The target is a YugN-like family protein from Bacillales.

Target sequence: MKFEQFGIENKEMKFGLLETIMAHHRFVREGQWDYERAMYDMKYEKQSTGEVFYLRIPVYAIQGEIEDRQAVVRMLTPLLGKHYYPHGVEYDEEFPPEIVKDCERRLTALLETLEK

Starting binder sequence: SKKEKRKKEVDAFKKEALERFKPLIKKAEEKGGKLTEILFNFATEKFIGASANFKIKGDKAKELKKELNREKISVEEKGEDAFISIEFSKELKN

Backbone model:
Amino acid sequence: MKFEQFGIENKEMKFGLLETIMAHHRFVREGQWDYERAMYDMKYEKQSTGEVFYLRIPVYAIQGEIEDRQAVVRMLTPLLGKHYYPHGVEYDEEFPPEIVKDCERRLTALLETLEK
Amino acid sequence: SKKEKRKKEVDAFKKEALERFKPLIKKAEEKGGKLTEILFNFATEKFIGASANFKIKGDKAKELKKELNREKISVEEKGEDAFISIEFSKELKN
Repeated sequence: MKFEQFGIENKEMKFGLLETIMAHHRFVREGQWDYERAMYDMKYEKQSTGEVFYLRIPVYAIQGEIEDRQAVVRMLTPLLGKHYYPHGVEYDEEFPPEIVKDCERRLTALLETLEK
Repeated sequence: SKKEKRKKEVDAFKKEALERFKPLIKKAEEKGGKLTEILFNFATEKFIGASANFKIKGDKAKELKKELNREKISVEEKGEDAFISIEFSKELKN
């Protein structure tokens, strides 16, 4: 699913500042995806089934390259997806309400930081 | 390996969270609540969280929150029902 209502899409800032903000909000970036793009993730796991979900915030460089703290990056629309074995994340389905609620709470808090 | 150490720490946290939730689940069920899911949340390399999530009647949710005032509890109302999340988190050692 997409979280279009939180006003995160198209926010622009220095990569160094974004790294600080996302770490404060407990997102993880798993190394360099490539020089032009990065992904910030938060992982959820259901105890009952072992099913895995990701709240993902993609970003891309509009000036410079990812890893350079002086690069300028643009945020894309946050996504919630379900991980399927052995590979792949699916975004077009219904998600557990408790996960969706937690995502909304976290994105609200993130937007408050981004607006300052 | 660092991967194996983190897996052990995560497994230990899950076990601890489930043990901490047991008496809280029992209290929620005594008030007619139904456990809907236990979630683990892997926010950073240092912080890991868990929640026990319940559907319960709204008046019983208020009673439970008052009785468990030392716990981190979120309450969301939806019609006559409430959804409760009891949260536990920990900072993992490096």

Every structure and outcome here is computed, and none has been tested by experiment.

Binder N41, on strand 1, touches target M42 and Y44. Would N41D be expected to raise or lower binding?

Prediction: Lower it, so N41 stays. D41 keeps Y44 and forms a salt bridge with target R106, but partly burying a charge may cost more than that bridge repays.

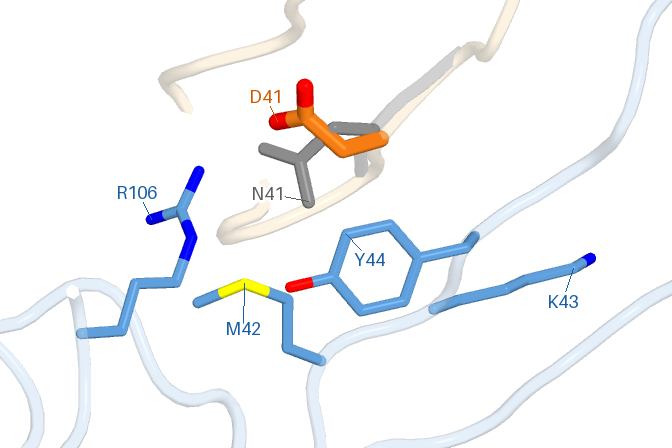
N41D near target M42, K43, Y44 and R106, with the old side chain gray, the new one orange and the target's residues blue. Dashes in these pictures mark polar contacts in a single prediction; a bond that most other predictions lack is treated as absent in the text.

Binder F42 rests against target K43 and pairs with its backbone, while S74, on strand 3, has no lasting contact. Is modelled binding tighter, looser or the same with F42Y and S74H?

Prediction: Much tighter, and this becomes the running best. Y42 keeps the old contacts and adds a hydrogen bond to target E45, while H74 reaches target R105. Either replacement could be responsible.

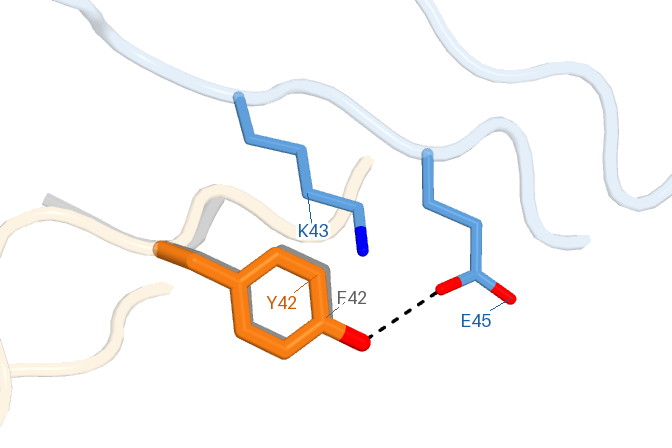
F42Y with target K43 and E45.

Binder F47, on strand 2, lies against R26 in a target loop. Does F47H help or hurt predicted binding?

Prediction: Neither, so F47 stays. Histidine also touches R26, suggesting that either ring will do.

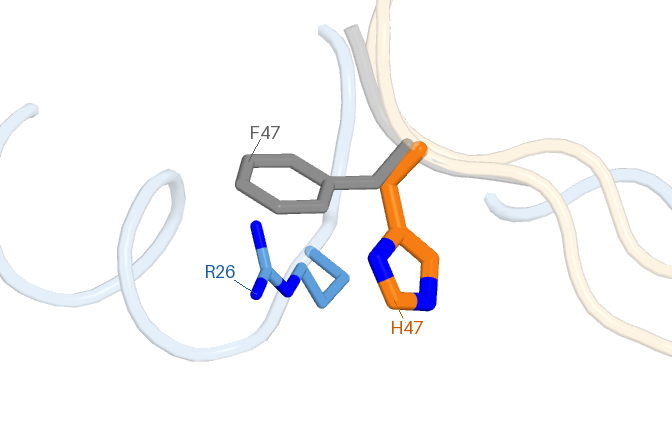
F47H with target R26.

Binder T44, in the loop after strand 1, contacts target R26 and V28. Would a T44G variant be expected to beat the running best?

Prediction: Most likely, yes, and it is carried forward. G44 only grazes the target, but binder I48 now meets R26 and hydrogen-bonds to it through the backbone, as A43 and F47 ease away. Binder F40 also gains contact with target E45. Glycine's flexibility may let the loop settle more comfortably.

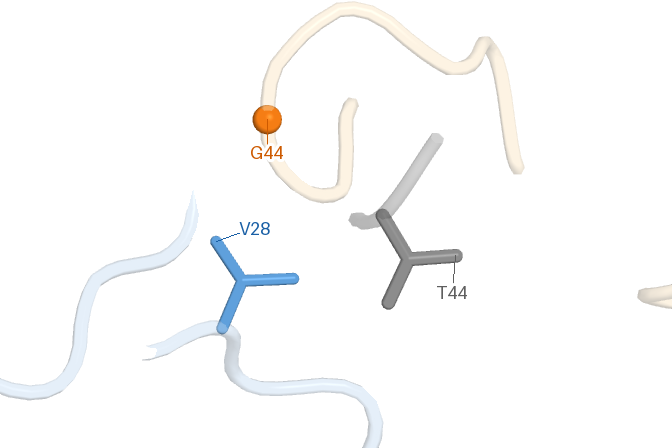
T44G near target V28, with the old binder laid onto the new pose.

Binder F83, on strand 4, has no steady partner on the target. Would the F83H variant be predicted to bind more weakly or more strongly?

Prediction: Probably neither, and F83 remains. H83 also stays clear, and a new salt bridge from binder E87 to target R106 brings no evident gain.

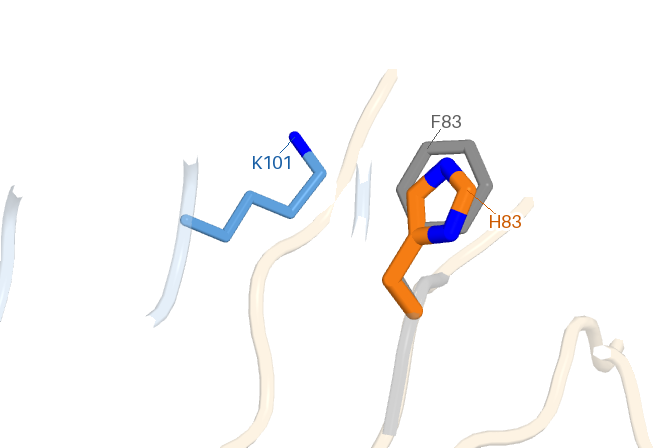
F83H near target K101.

On strand 1, binder E37 forms a salt bridge with target K46, hydrogen-bonds to S48 and touches E98. Binder L39 nestles among target K46, E98 and I99. Would E37Y with L39V be expected to raise or lower binding?

Prediction: Lower it, so both are dropped. Y37 touches target K46, P96 and E98 but loses the salt bridge and hydrogen bonds. The smaller V39 touches Y44 and I99. Lost polar pairing, a looser fit or both could explain the decline.

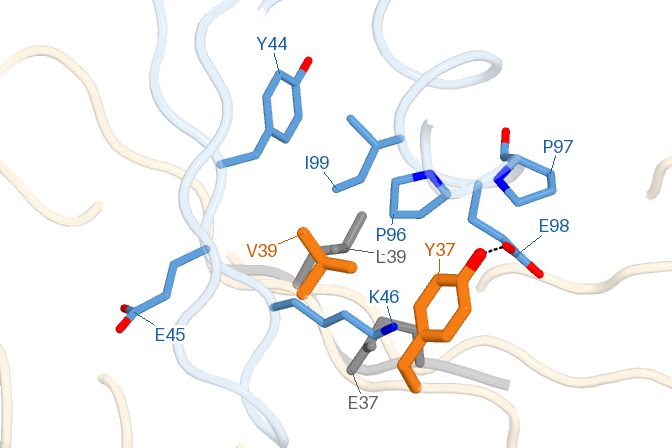
E37Y and L39V with target Y44, K46, P96, E98 and I99.

Binder Y42 lies against target K43 and E45, hydrogen-bonding to the latter. What is the computed verdict on Y42E: tighter, looser or the same?

Prediction: The same, and Y42 stays. E42 keeps only the backbone pairing with K43, so the ring seems dispensable, though small gains elsewhere may compensate.

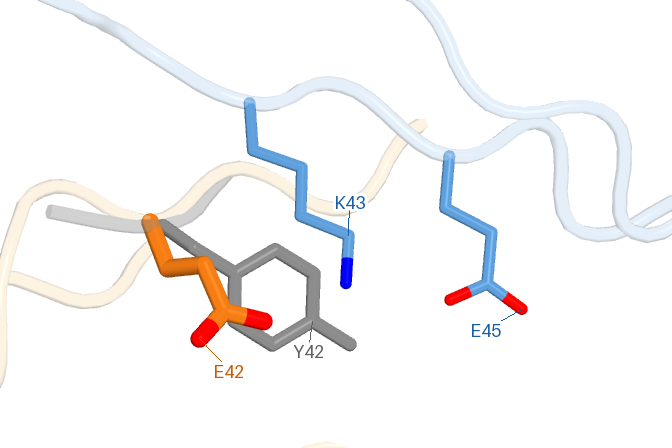
Y42E with target K43 and E45.

Binder L39 sits among target K46, E98 and I99, while A43, at the end of strand 1, just brushes R26 and V28. Do L39F and A43V together help or hurt predicted binding?

Prediction: Neither, and the running best stands. F39 spreads across target Y44, E98, I99 and D102, and V43 meets R26. Binder E37 and I48 lose hydrogen bonds, perhaps offsetting the added contact.

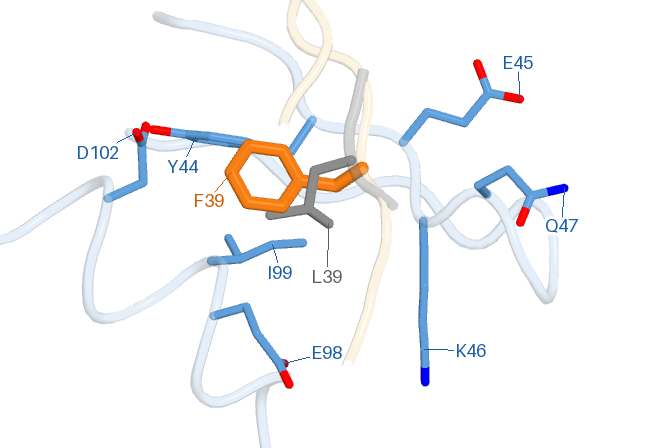
L39F with target Y44, K46, E98, I99 and D102.

Binder K14, on helix 1, forms a salt bridge with target E45, and loop residue L92 touches target R26. Would K14D with L92Y be expected to beat the running best?

Prediction: No, it would fall far short, and is discarded. Neither new residue holds a contact, and binder F40 slips off E45. Putting an acid where lysine balanced that glutamate is a plausible cause, though this step cannot separate the replacements.

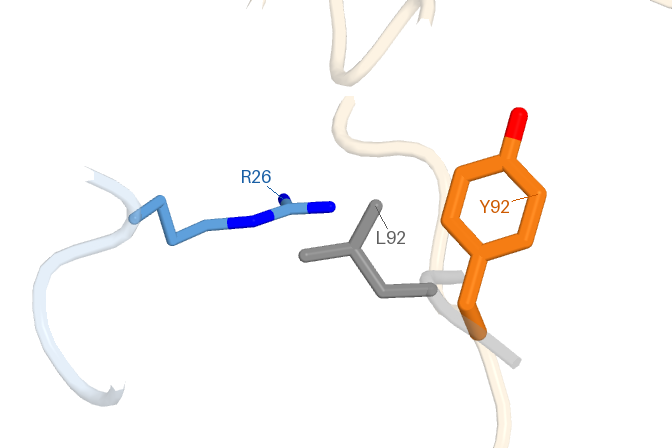
L92Y near target R26.

In the running best, binder N41 touches only target Y44. Would N41I make modelled binding weaker or stronger?

Prediction: Roughly equal, so N41 stays. Isoleucine reaches target M42 as well, but the extra hydrophobic contact apparently adds little.

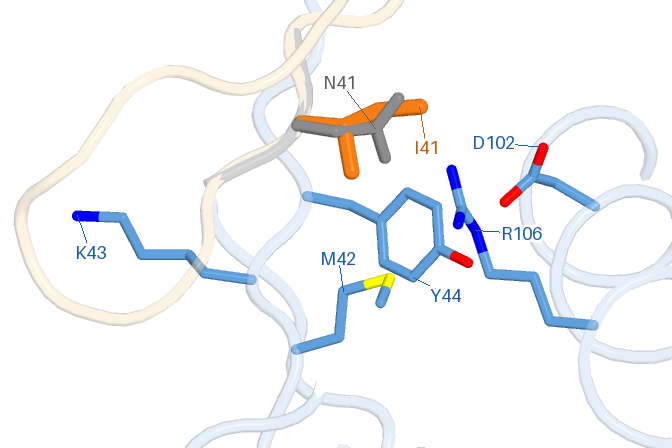
N41I with target M42, K43, Y44, D102 and R106.

Binder K14 pairs with target E45, while I38, on strand 1, rests against target Q47 and bonds to its backbone. Would K14Y with I38D be expected to raise or lower binding?

Prediction: Lower it sharply, and neither is kept. The binder cannot be placed with confidence, so its new contacts are unknown. Removing the positive charge or the hydrophobic side chain could each do harm.

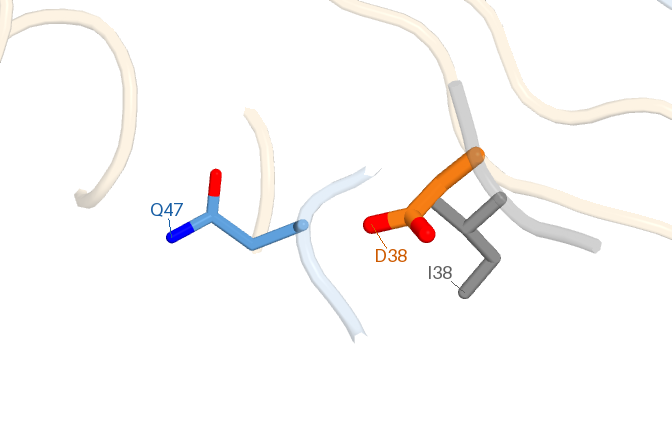
I38D near target Q47.

Binder N41 touches target Y44, and F83 has no regular contact. With N41I and F83H combined, is predicted binding tighter, looser or the same?

Prediction: The same, leaving the running best in place. I41 adds target M42 and H83 now touches E98, yet these replacements seem as neutral together as apart.

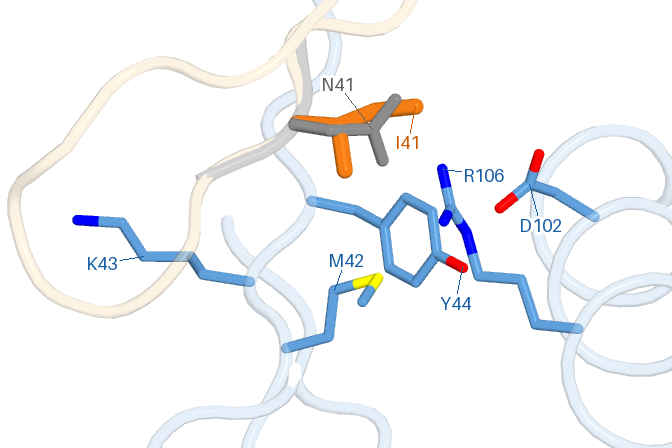
N41I, from the combined variant, with target M42, K43, Y44, D102 and R106.

Binder L92 leans on target R26. Does L92Y alone help or hurt computed binding?

Prediction: Neither, and L92 stays. Y92 loses R26, while binder S85 and E87 find polar partners in target R105 and R106. This points to K14D as the likely cause of the earlier pair's large drop.

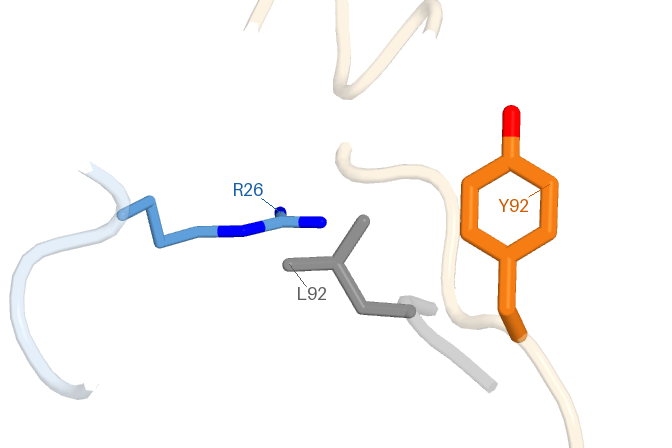
L92Y on its own, near target R26.

Back at binder N41, beside target Y44, would N41S be expected to beat the running best?

Prediction: Probably not; they would be even, so N41 remains. Serine still touches Y44. With asparagine, isoleucine and serine all tolerated, aspartate's charge looks the likely reason for its poorer showing.

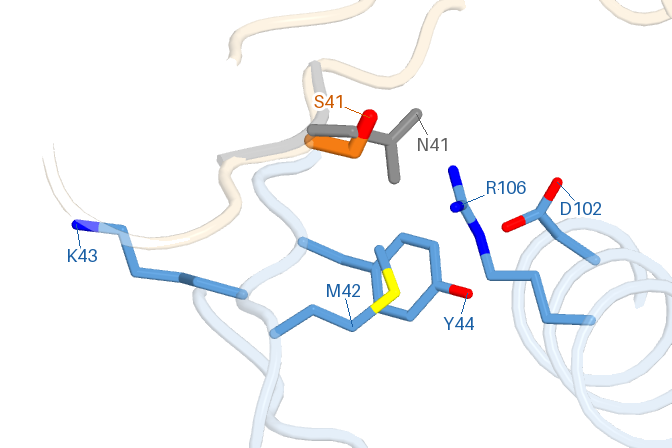
N41S with target M42, K43, Y44, D102 and R106.

Binder F40 pairs with the backbone of target E45 and lies across E45 and Q47. Binder I48, on strand 2, holds target R26. Would F40K with I48Q make predicted binding weaker or stronger?

Prediction: Far weaker, so both are dropped. Q48 preserves the R26 contacts. K40 forms a salt bridge with E45 and a hydrogen bond to Q47, but binder K14 loses its own bridge to E45. The lysines may compete, or losing either hydrophobic side chain may unsettle the binder.

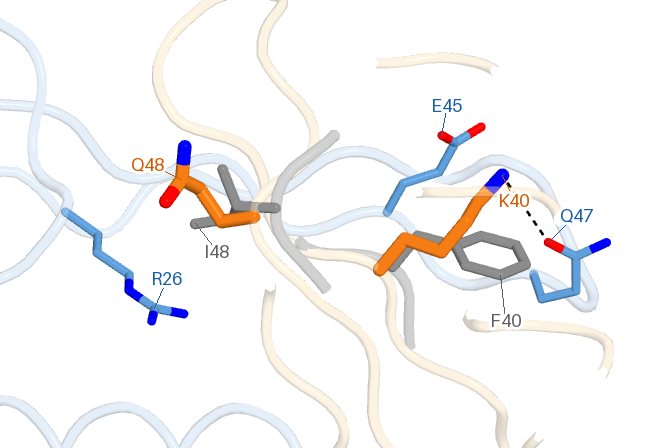
F40K and I48Q with target R26, E45 and Q47.

Again binder F40 covers target E45 and Q47, and I48 holds target R26. Would F40Y with I48V be expected to raise or lower binding?

Prediction: Neither, and the running best is retained. Both keep their contacts, probably because an aromatic ring and a branched hydrophobic side chain remain in place.

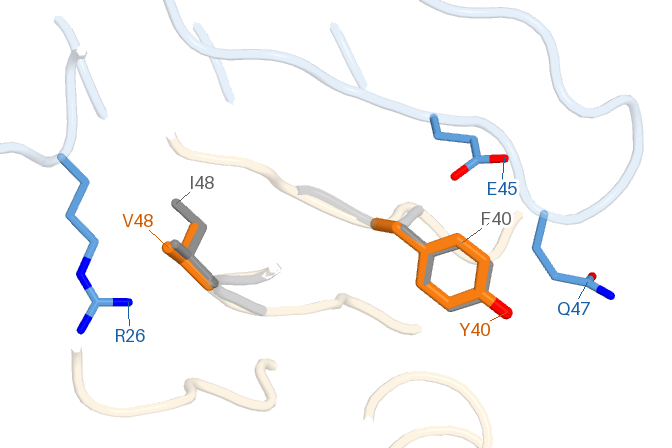
F40Y and I48V with target R26, E45 and Q47.

Binder I38 sits against target Q47, backbone bonded to backbone. Is modelled binding tighter, looser or the same with I38D alone?

Prediction: Much looser, so I38 stays. D38 keeps the Q47 contacts, but binder E37 loses its salt bridge to target K46, and I48 lets go of R26. Aspartate is a poor strand former and may distort this edge. It could alone account for much of the earlier drop alongside K14Y.

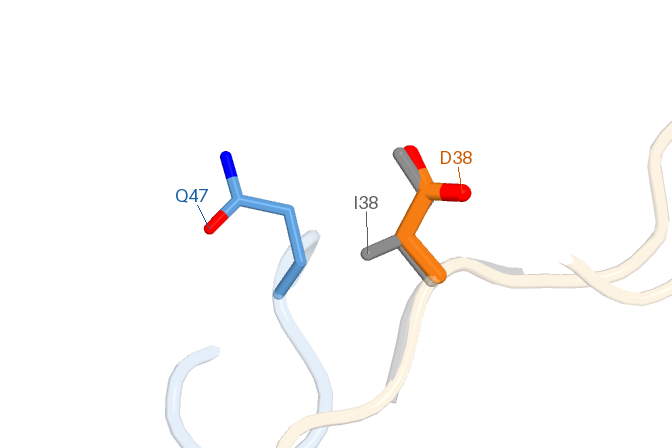
I38D on its own, with target Q47.

Binder K3, on helix 1, has no steady target contact, while Y42 engages target K43 and E45. Do K3E and Y42E help or hurt predicted binding?

Prediction: Neither, and they are not carried forward. E3 stays out of contact and E42 keeps only its backbone pairing, again suggesting that the backbone matters most there.

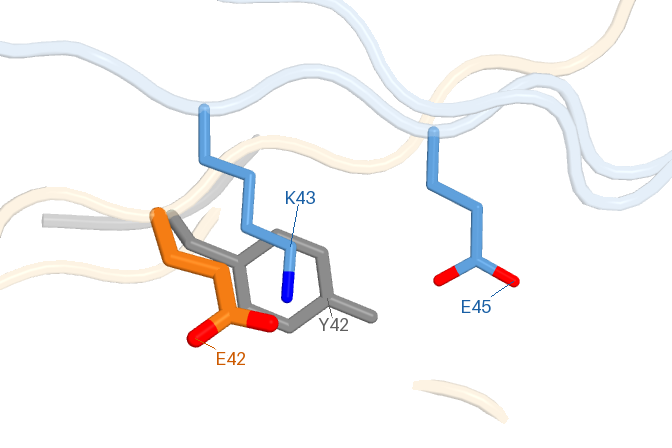
Y42E, from the combined variant, with target K43 and E45.

Binder E76, on strand 3, touches target K101 and sits near the like-charged E104, while F83 makes no stable contact. Would E76D with F83L be expected to beat the running best?

Prediction: Probably not; they would be level, and the running best stands. D76 keeps K101 and forms a salt bridge with target R105, while L83 meets P97, E98 and K101. Binder I48 loses its hydrogen bond to R26, which may cancel those gains.

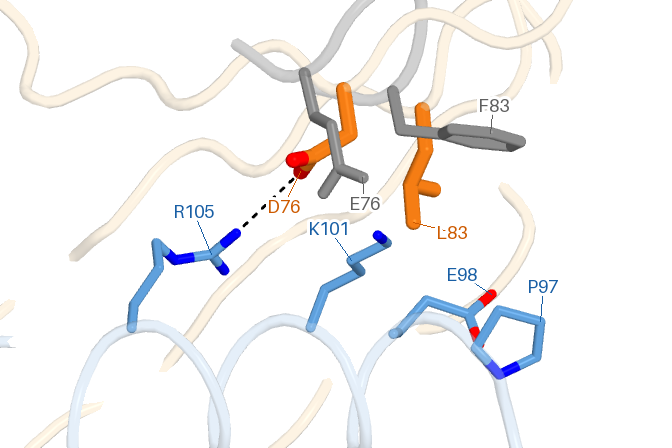
E76D and F83L with target P97, E98, K101 and R105.

The best design overall carries F42Y, S74H and T44G. It is predicted to bind far better than the start, with a confidently modelled interface.

Final binder sequence: SKKEKRKKEVDAFKKEALERFKPLIKKAEEKGGKLTEILFNYAGEKFIGASANFKIKGDKAKELKKELNREKIHVEEKGEDAFISIEFSKELKN

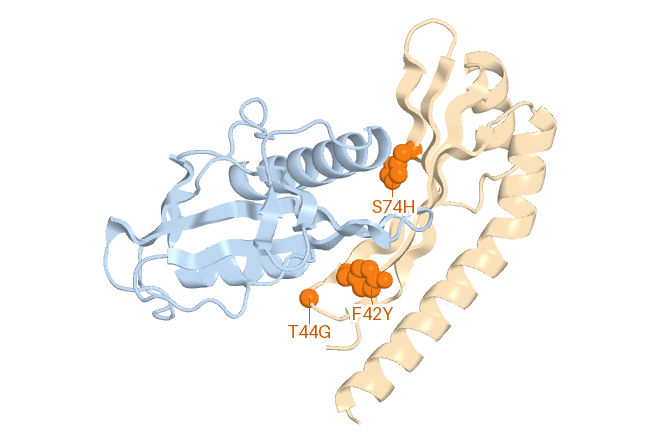
The final complex, with the target pale blue, the binder pale orange and side chains that differ from the start as orange spheres.

The predictions favor a binder that extends the target's sheet, with the backbones of binder positions 38, 40 and 42 pairing with target Q47, E45 and K43. Along that strand, they favor isoleucine at 38 and an aromatic ring at 40, backed by lysine at 14 to balance target E45. Glutamate at 37 suits target K46 and S48, and leucine or phenylalanine at 39 fits against I99, though those replacements were only tried in pairs.

Near target R26, the models favor glycine at binder 44, with a branched hydrophobic residue at 48. Tyrosine at 42 and histidine at 74, which reaches target R105, help as a pair, although the tyrosine appears replaceable. Binder positions 47, 83 and 92 tolerate the changes tried, and 41 accepts a range of uncharged side chains.

The predictions argue against aspartate at binder 38 or 41, and probably at 14, and against making 40 and 48 polar together. Extra salt bridges do not reliably improve predicted binding, so preserving the strand pairing and its supporting side chains comes first.